# Shaping a nanobody against an integron cassette protein

The target is an integron cassette protein from Vibrionaceae, or possibly one domain of it. Its binding site spans strands and loops that mix charged and hydrophobic side chains.

Target sequence: MAKHKKYDMLLAKADNMDLVILLKYQSNYTWSKSPNAYPPNNDYTIGFLCLPKHEEACLGALNGTKIQIREGEGDWVEVELDSKWKKTEWYMSEHFDSRTVN

Starting nanobody sequence: EVQLVESGGGLVQPGGSLRLSCAASGRTFSDYIMAWFRQAPGQEREFVAGINGDGSIKLYADSVRGRFTNSRDNSKNTLYLQMNSLRAEDTAVYYCAADSDEDGPIGLKPRDYTYWGQGTLVTVSS

Modelled complex:
Amino acid sequence: MAKHKKYDMLLAKADNMDLVILLKYQSNYTWSKSPNAYPPNNDYTIGFLCLPKHEEACLGALNGTKIQIREGEGDWVEVELDSKWKKTEWYMSEHFDSRTVN
Amino acid sequence: EVQLVESGGGLVQPGGSLRLSCAASGRTFSDYIMAWFRQAPGQEREFVAGINGDGSIKLYADSVRGRFTNSRDNSKNTLYLQMNSLRAEDTAVYYCAADSDEDGPIGLKPRDYTYWGQGTLVTVSS
């Protein structure tokens, strides 16, 4: 039985329909926001999900912009983010704030 | 149980470099979030750098941004901190910390970490 190409993202989106879908086509160099309701079932795109509040920072980081995060009222820290999506990270949590720098 | 042992501290002149290592033993290293904290005399421990299990997320305090690089080698159960362009204010005892929080992001506070090393002293002085 073949699983959906983005199975873990599909499950996360079904559990929270407010999640933003970011995509990069294998033939392109730039990430962009997807208008789709669900992660696409294909292997010619790479997906990344985040809460709406983290859309700008995640899109920026994936496209090479420096970003920062903080937890609660704590100090801002610089983040190095690669394109490997994980459901347990800061961009899936309301307890963090994020911003682009420069 | 995880045991952490830091090494690589020492005396260095301003502008110099040091590389700290933290050897981990015990359970599977790749399941752990890891961080470096430091403590200068009369100060509380402060976050320096953090890294998640597979290294896909790295965090740096603003005071060390661009000068320090953390990394991990899960095949050697070792966490590294490369410290470049060292300044007198980097003088501190540096601690390696670890936690096995499967569902959490990298912690920024000492209380987020269960396991701690004994520390290694870094002195930056002319």

All structures here are predicted, and every binding outcome is computed from them rather than measured. Residues are numbered sequentially along each chain, not by an antibody scheme.

At the start, the nanobody's second binding loop, CDR2, and the adjoining framework form backbone hydrogen bonds with the target's Glu78, Glu80 and Asp82. Its third loop, CDR3, reaches the target's Val77, Glu89, Trp90 and Phe96. Each candidate is made from the best design so far and compared with it.

## The CDR2 loop

What happens with threonine in place of the binder's Ile57?

Prediction: Computed binding goes up sharply. Isoleucine rests against the target's Leu81 and Glu89, whereas threonine forms a hydrogen bond with Glu89. A small side chain with a hydroxyl probably suits this acidic neighbour better than a purely hydrocarbon one. The change is carried forward.

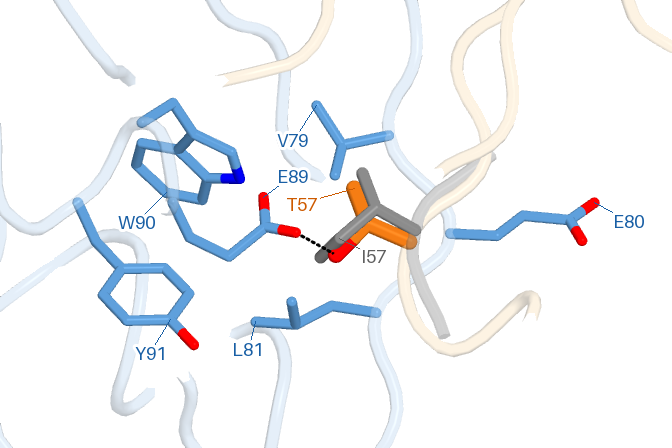
Threonine in place of Ile57, with the old side chain gray, the new one orange, and target residues including Leu81 and Glu89 blue. Each close-up shows one of several predicted models, with close polar atoms joined by dashes; the description keeps to bonds found in a majority of the models.

What about glutamate in place of Gly53 and glycine in place of Ser56, both in CDR2?

Prediction: The pair is expected to help, and both changes are kept. Position 53 still only grazes the target's Lys86, and position 56 retains its backbone hydrogen bond to target Asp82. Nearby, binder Thr57 gains contact with target Leu81, while binder Asp54 loses its packing against target Lys84. These small shifts do not clearly explain the gain.

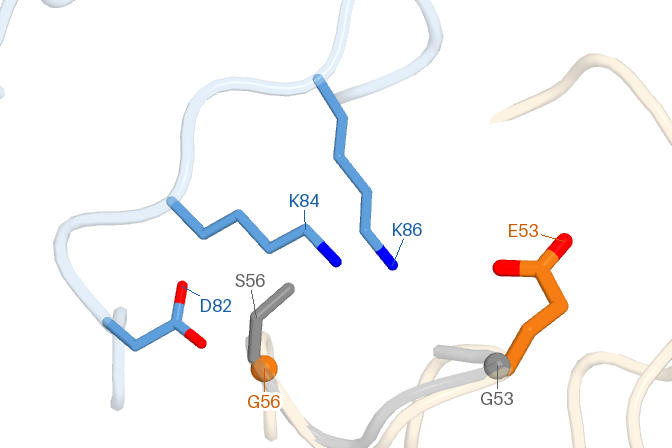
Glycine in place of Ser56 and glutamate in place of Gly53, beside target Asp82, Lys84 and Lys86.

How does the binder fare with asparagine in place of Gly56, arginine in place of Thr57 and, in CDR3, phenylalanine in place of Leu108?

Prediction: Computed binding goes down steeply, and the changes are dropped. The old residues contact the target's Asp82, Leu81, Glu89 and Val77, but the candidate cannot be placed reliably on the target. Three larger side chains may crowd the interface.

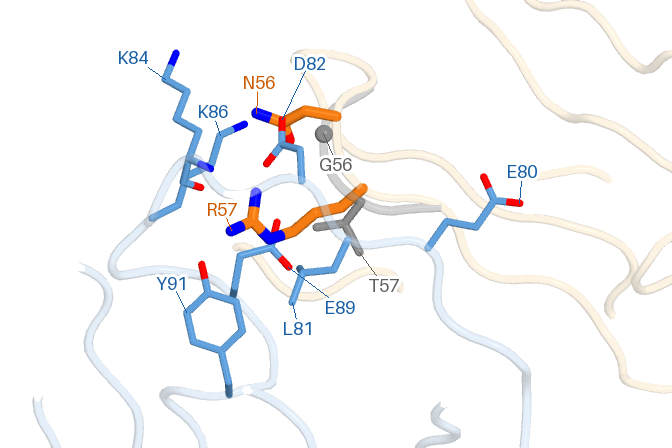
Arginine in place of Thr57 and asparagine in place of Gly56, overlaid on the earlier pose near target Leu81, Asp82 and Glu89.

## CDR2 and CDR3 around the target's loop

Does it matter if the binder has threonine in place of Glu53 and methionine in place of Gly104?

Prediction: Computed binding stays about level, so neither is adopted. In CDR2, Thr53 gives up a faint contact with the target's Lys86. In CDR3, methionine only skims the target's Thr88, as glycine does. Both positions seem peripheral in this design.

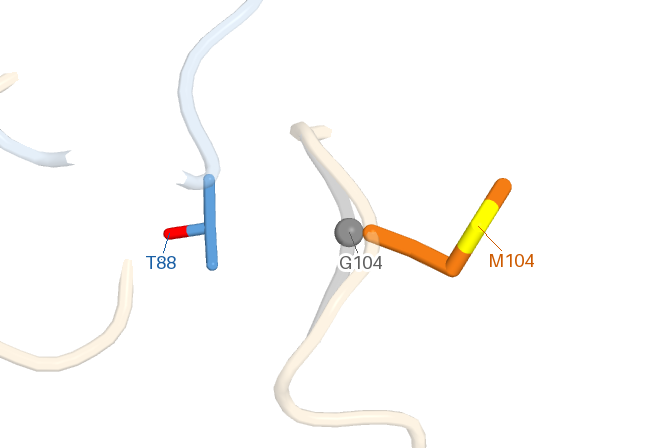
Methionine in place of Gly104, near target Thr88.

What follows from histidine in place of Asn52 and methionine in place of Thr57 in CDR2?

Prediction: These changes are expected to hurt badly and are set aside. Histidine preserves the hydrogen bond from position 52 to the target's Glu89. Methionine spreads across the target's Val79, Leu81, Asp82, Glu89 and Trp90 but lacks threonine's hydrogen bond, and binder Gly56 loses its backbone bond to Asp82. The added packing apparently cannot make up for those bonds.

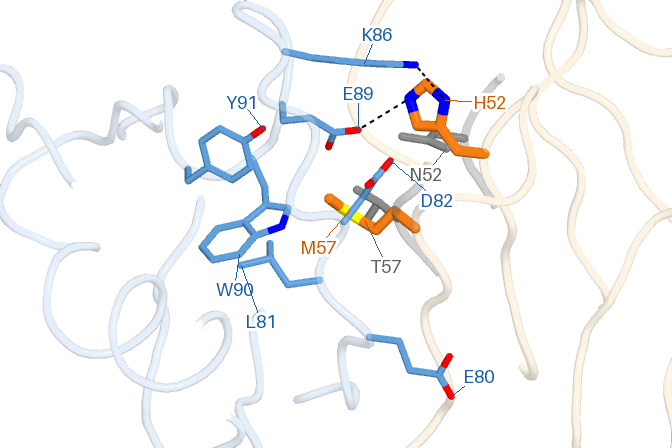
Methionine in place of Thr57 and histidine in place of Asn52, with target Leu81, Asp82, Glu89 and Trp90.

And serine in place of the binder's Thr57?

Prediction: Computed binding goes down, so threonine stays. Serine still hydrogen-bonds to the target's Glu89 but no longer packs against it or target Leu81. Since serine lacks only a methyl group, the result suggests that threonine's shape contributes along with its hydroxyl.

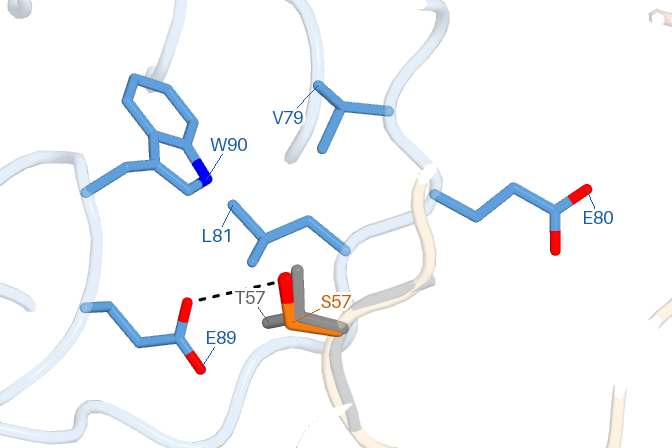
Serine in place of Thr57, beside target Leu81 and Glu89.

What if CDR2 takes tryptophan in place of Lys58, while CDR3 takes histidine in place of Asp103 and glutamine in place of Gly104?

Prediction: Computed binding falls a long way, and none is retained. Beforehand, Lys58 pairs its backbone with the target's Glu80, while Asp103 and, faintly, Gly104 touch target Thr88. The candidate has no dependable modelled position, leaving the cause unresolved.

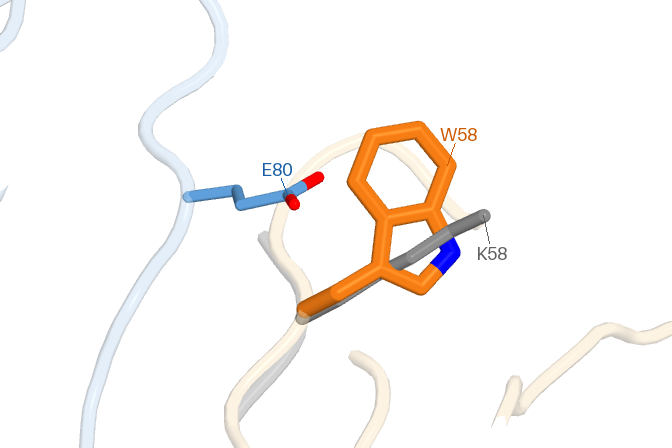
Tryptophan in place of Lys58, next to target Glu80.

How does the binder respond to phenylalanine in place of Leu59 and isoleucine in place of Asp103?

Prediction: Little difference is expected, and the best design so far stands. In CDR2, phenylalanine keeps leucine's contacts with the target's Ile69, Val77 and Val79 and adds Trp90. CDR3 gains contacts with target Glu71 and Phe96, although Ile103 loosens from target Thr88. Meanwhile CDR2 loses interactions with target Leu81, Asp82 and Lys84, so gains and losses may cancel.

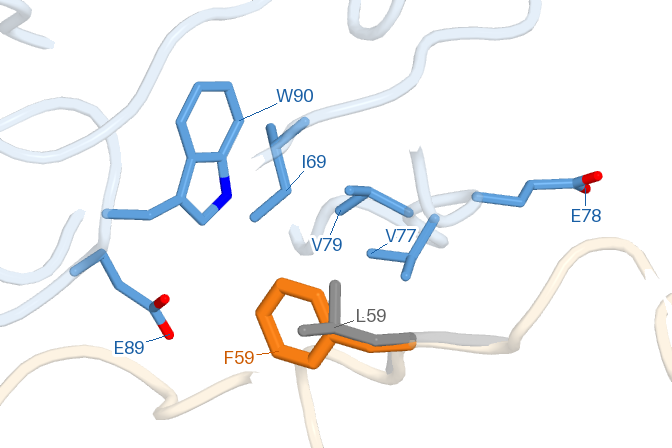
Phenylalanine in place of Leu59, among target Ile69, Val77, Val79 and Trp90.

What comes of aspartate in place of the binder's Asn52, with tryptophan in place of Pro105?

Prediction: Together they are expected to hurt, and both are discarded. Aspartate forms a salt bridge with the target's Lys86, but replaces a hydrogen bond to target Glu89 with a meeting of negative charges. In CDR3, tryptophan keeps proline's contacts with target Glu89, Trp90 and Phe96, adding His95 and a backbone bond to Thr88. Charge repulsion and lost packing at binder Thr57 may outweigh the additions.

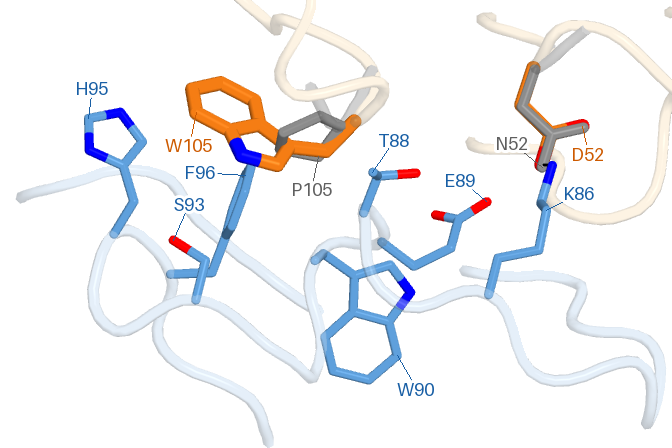
Tryptophan in place of Pro105 and aspartate in place of Asn52, near target Lys86, Glu89, Trp90 and Phe96.

## The target's strands and their neighbours

Where does the binder stand with glutamine in place of Gly56, proline in place of Gly104 and phenylalanine in place of Leu108?

Prediction: Computed binding goes down heavily, so the candidate is left behind. In CDR3, proline reaches the target's His95 and Phe96, and phenylalanine extends beyond target Val77 to Ile69, Arg70, Glu71 and Phe96. Yet Gln56 trades the backbone bond with target Asp82 for packing, binder Asp54 loses its salt bridge to target Lys84, and binder Thr57 loosens. A disturbed CDR2 plausibly costs more than CDR3 gains.

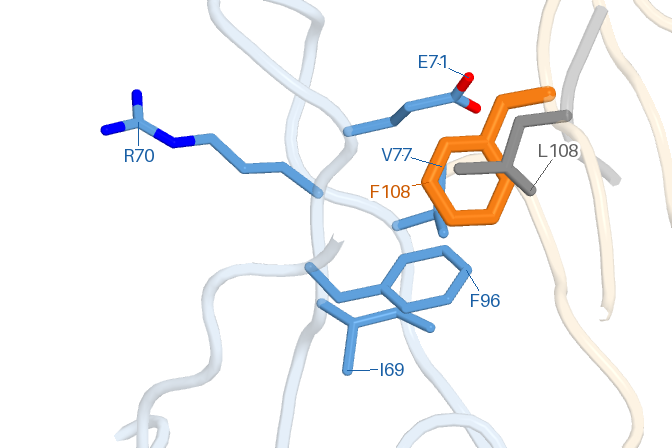
Phenylalanine in place of Leu108, with target Ile69, Arg70, Glu71, Val77 and Phe96.

What is the effect of tyrosine in place of Lys58 in CDR2 and asparagine in place of Asp112 in CDR3?

Prediction: The combination is expected to hurt greatly and is not kept. Asparagine removes a negative charge near the target's Glu71, which seems reasonable, but no trustworthy complex emerges. An aromatic residue may fit poorly opposite target Glu80, though this candidate does not isolate that change.

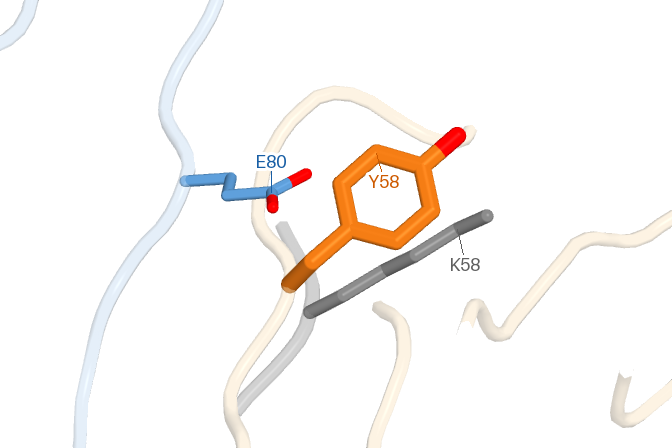
Tyrosine in place of Lys58, beside target Glu80.

What does tryptophan in place of Ile106 do in CDR3?

Prediction: It lowers computed binding, so isoleucine remains. Isoleucine just brushes the target's Phe96, and tryptophan makes only glancing contact with target Glu89, Trp90 and Phe96. Binder Pro105 loses its packing on Glu89 and Trp90, suggesting that the large ring displaces its neighbour without settling in itself.

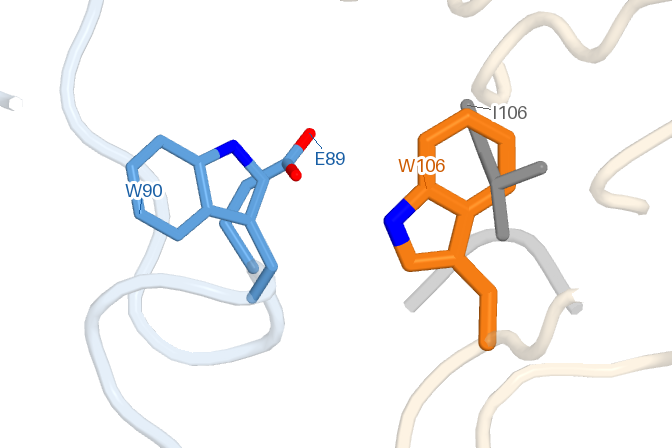
Tryptophan in place of Ile106, near target Glu89 and Trp90.

## Charged residues across the site

How about leucine in place of Asp54 and arginine in place of Lys58, both in CDR2?

Prediction: Computed binding drops sharply, and neither goes forward. Arginine keeps the backbone bond to the target's Glu80 and adds packing and a salt bridge there. Leucine, however, finds no lasting contact where aspartate bridges target Lys84 and Lys86. Losing those charge pairs is the likelier cause, even though binder Glu53 picks up Lys86.

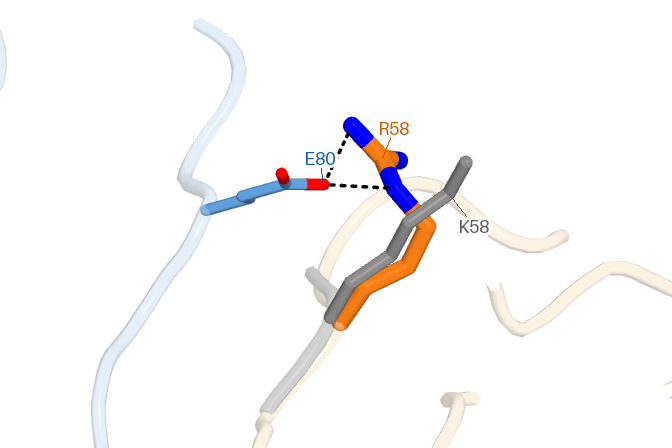
Arginine in place of Lys58, next to target Glu80.

What if the binder carries serine in place of Gly55, lysine in place of Asp101 and glycine in place of Asp112?

Prediction: Computed binding goes up, and all three enter the best design so far. Position 55 in CDR2 still has no stable target contact. In CDR3, Lys101 now lightly touches target Thr88, and Gly112 removes a negative charge near target Glu71. Binder Glu53 gains a salt bridge to target Lys86 and binder Pro105 reaches Thr88, although binder Thr57 loses its packing. Less repulsion from this acid-rich site may contribute, but no single change can be credited.

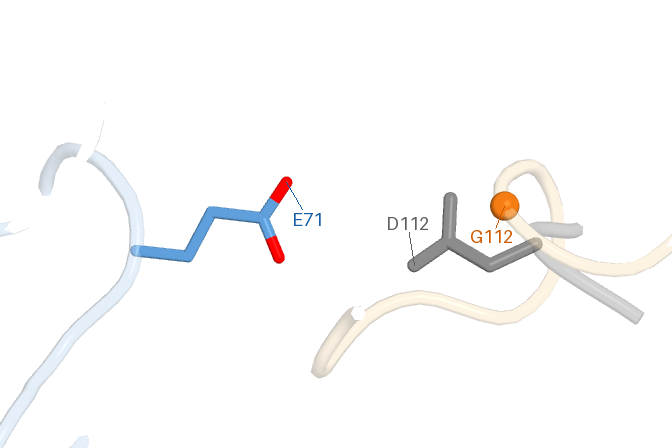
Glycine in place of Asp112, near target Glu71.

How do asparagine in place of Asp54, phenylalanine in place of Leu59 and threonine in place of Leu108 affect the binder?

Prediction: They are expected to hurt severely and are dropped. The modelled placement is too uncertain to show new contacts. Asparagine lacks the charge that pairs with target Lys84 and Lys86, and threonine shortens a leucine that now lies against target Arg70, Glu71, Val77 and Phe96. Either seems more suspect than Phe59, which appears in an earlier neutral candidate.

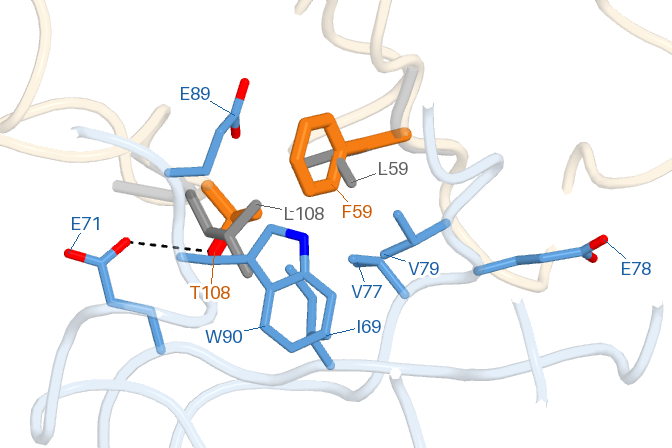
Phenylalanine in place of Leu59 and threonine in place of Leu108, with target Ile69, Glu71, Val77 and Val79.

What results from aspartate in place of Asn52 in CDR2 and lysine in place of Ile106 in CDR3?

Prediction: Computed binding goes far down, and the pair is set aside. Lysine turns a marginal contact with target Phe96 into a salt bridge with target Glu89. Aspartate bridges to target Lys86 but again exchanges the Glu89 hydrogen bond for a like charge. That recurring exchange is a plausible cause.

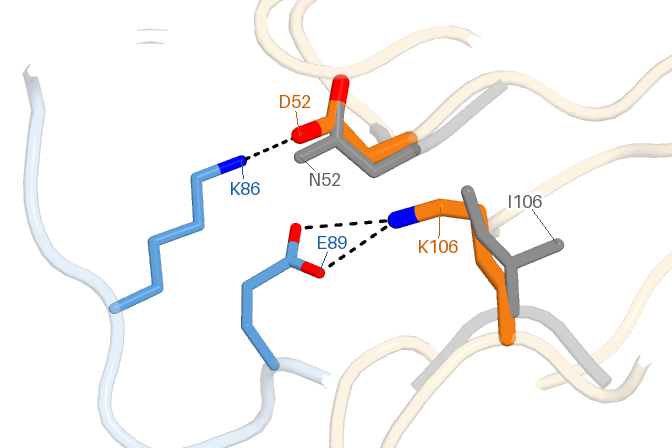
Aspartate in place of Asn52 and lysine in place of Ile106, beside target Lys86 and Glu89.

What becomes of a binder with phenylalanine in place of Lys58, leucine in place of Gly104 and aspartate in place of Leu108?

Prediction: A large fall in computed binding rules these changes out. With no reliable arrangement of the complex, any explanation is tentative. Aspartate would bring a negative charge near the target's Glu71 and hydrophobic Val77 and Phe96, while position 58 again presents an aromatic residue to target Glu80.

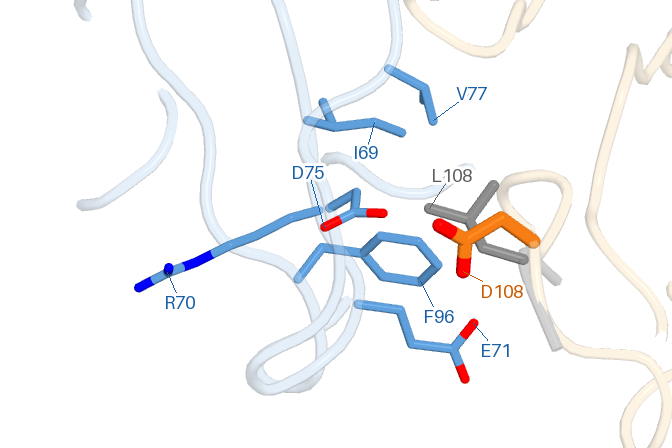
Aspartate in place of Leu108, overlaid on the earlier pose near target Glu71, Val77 and Phe96.

## The whole interface

The best design overall has glutamate in place of Gly53, serine in place of Gly55, glycine in place of Ser56, threonine in place of Ile57, lysine in place of Asp101 and glycine in place of Asp112. Its computed binding is far above that of the start, and its interface is predicted with confidence.

Final sequence: EVQLVESGGGLVQPGGSLRLSCAASGRTFSDYIMAWFRQAPGQEREFVAGINEDSGTKLYADSVRGRFTNSRDNSKNTLYLQMNSLRAEDTAVYYCAADSKEDGPIGLKPRGYTYWGQGTLVTVSS

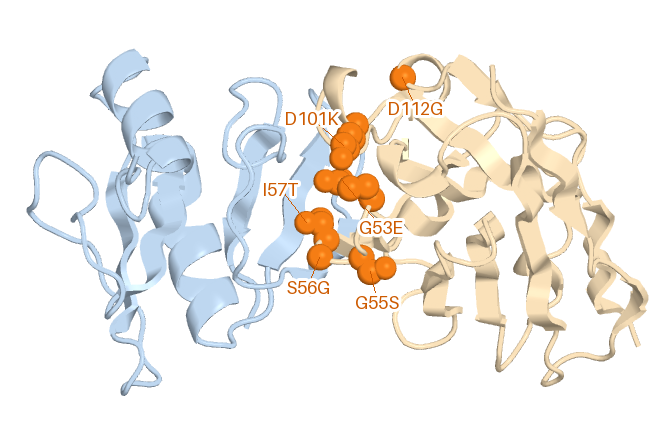
The final complex, with the target pale blue, the binder pale orange and side chains that differ from the start as orange spheres.

The predictions favor a binder whose Gly56, Lys58 and Tyr60 pair backbones with the target's Asp82, Glu80 and Glu78. They favor small, neutral hydrogen-bonding side chains facing target Glu89, namely Asn52 and especially Thr57, and acidic ones at 53 and 54 toward the target's loop lysines. Hydrophobic Phe47, Leu59, Pro105 and Leu108 cover the target's Ile69, Val77, Val79, Trp90 and Phe96. Removing negative charge from CDR3 may also help.

The predictions disfavor tryptophan at binder position 106. On evidence from combined changes only, they also argue against aspartate at 52, bulk at 56 or 57, loss of the charge at 54, aromatic residues at 58 and polar ones at 108. Extra contact is not expected to pay when it disrupts CDR2's hydrogen bonds and salt bridges.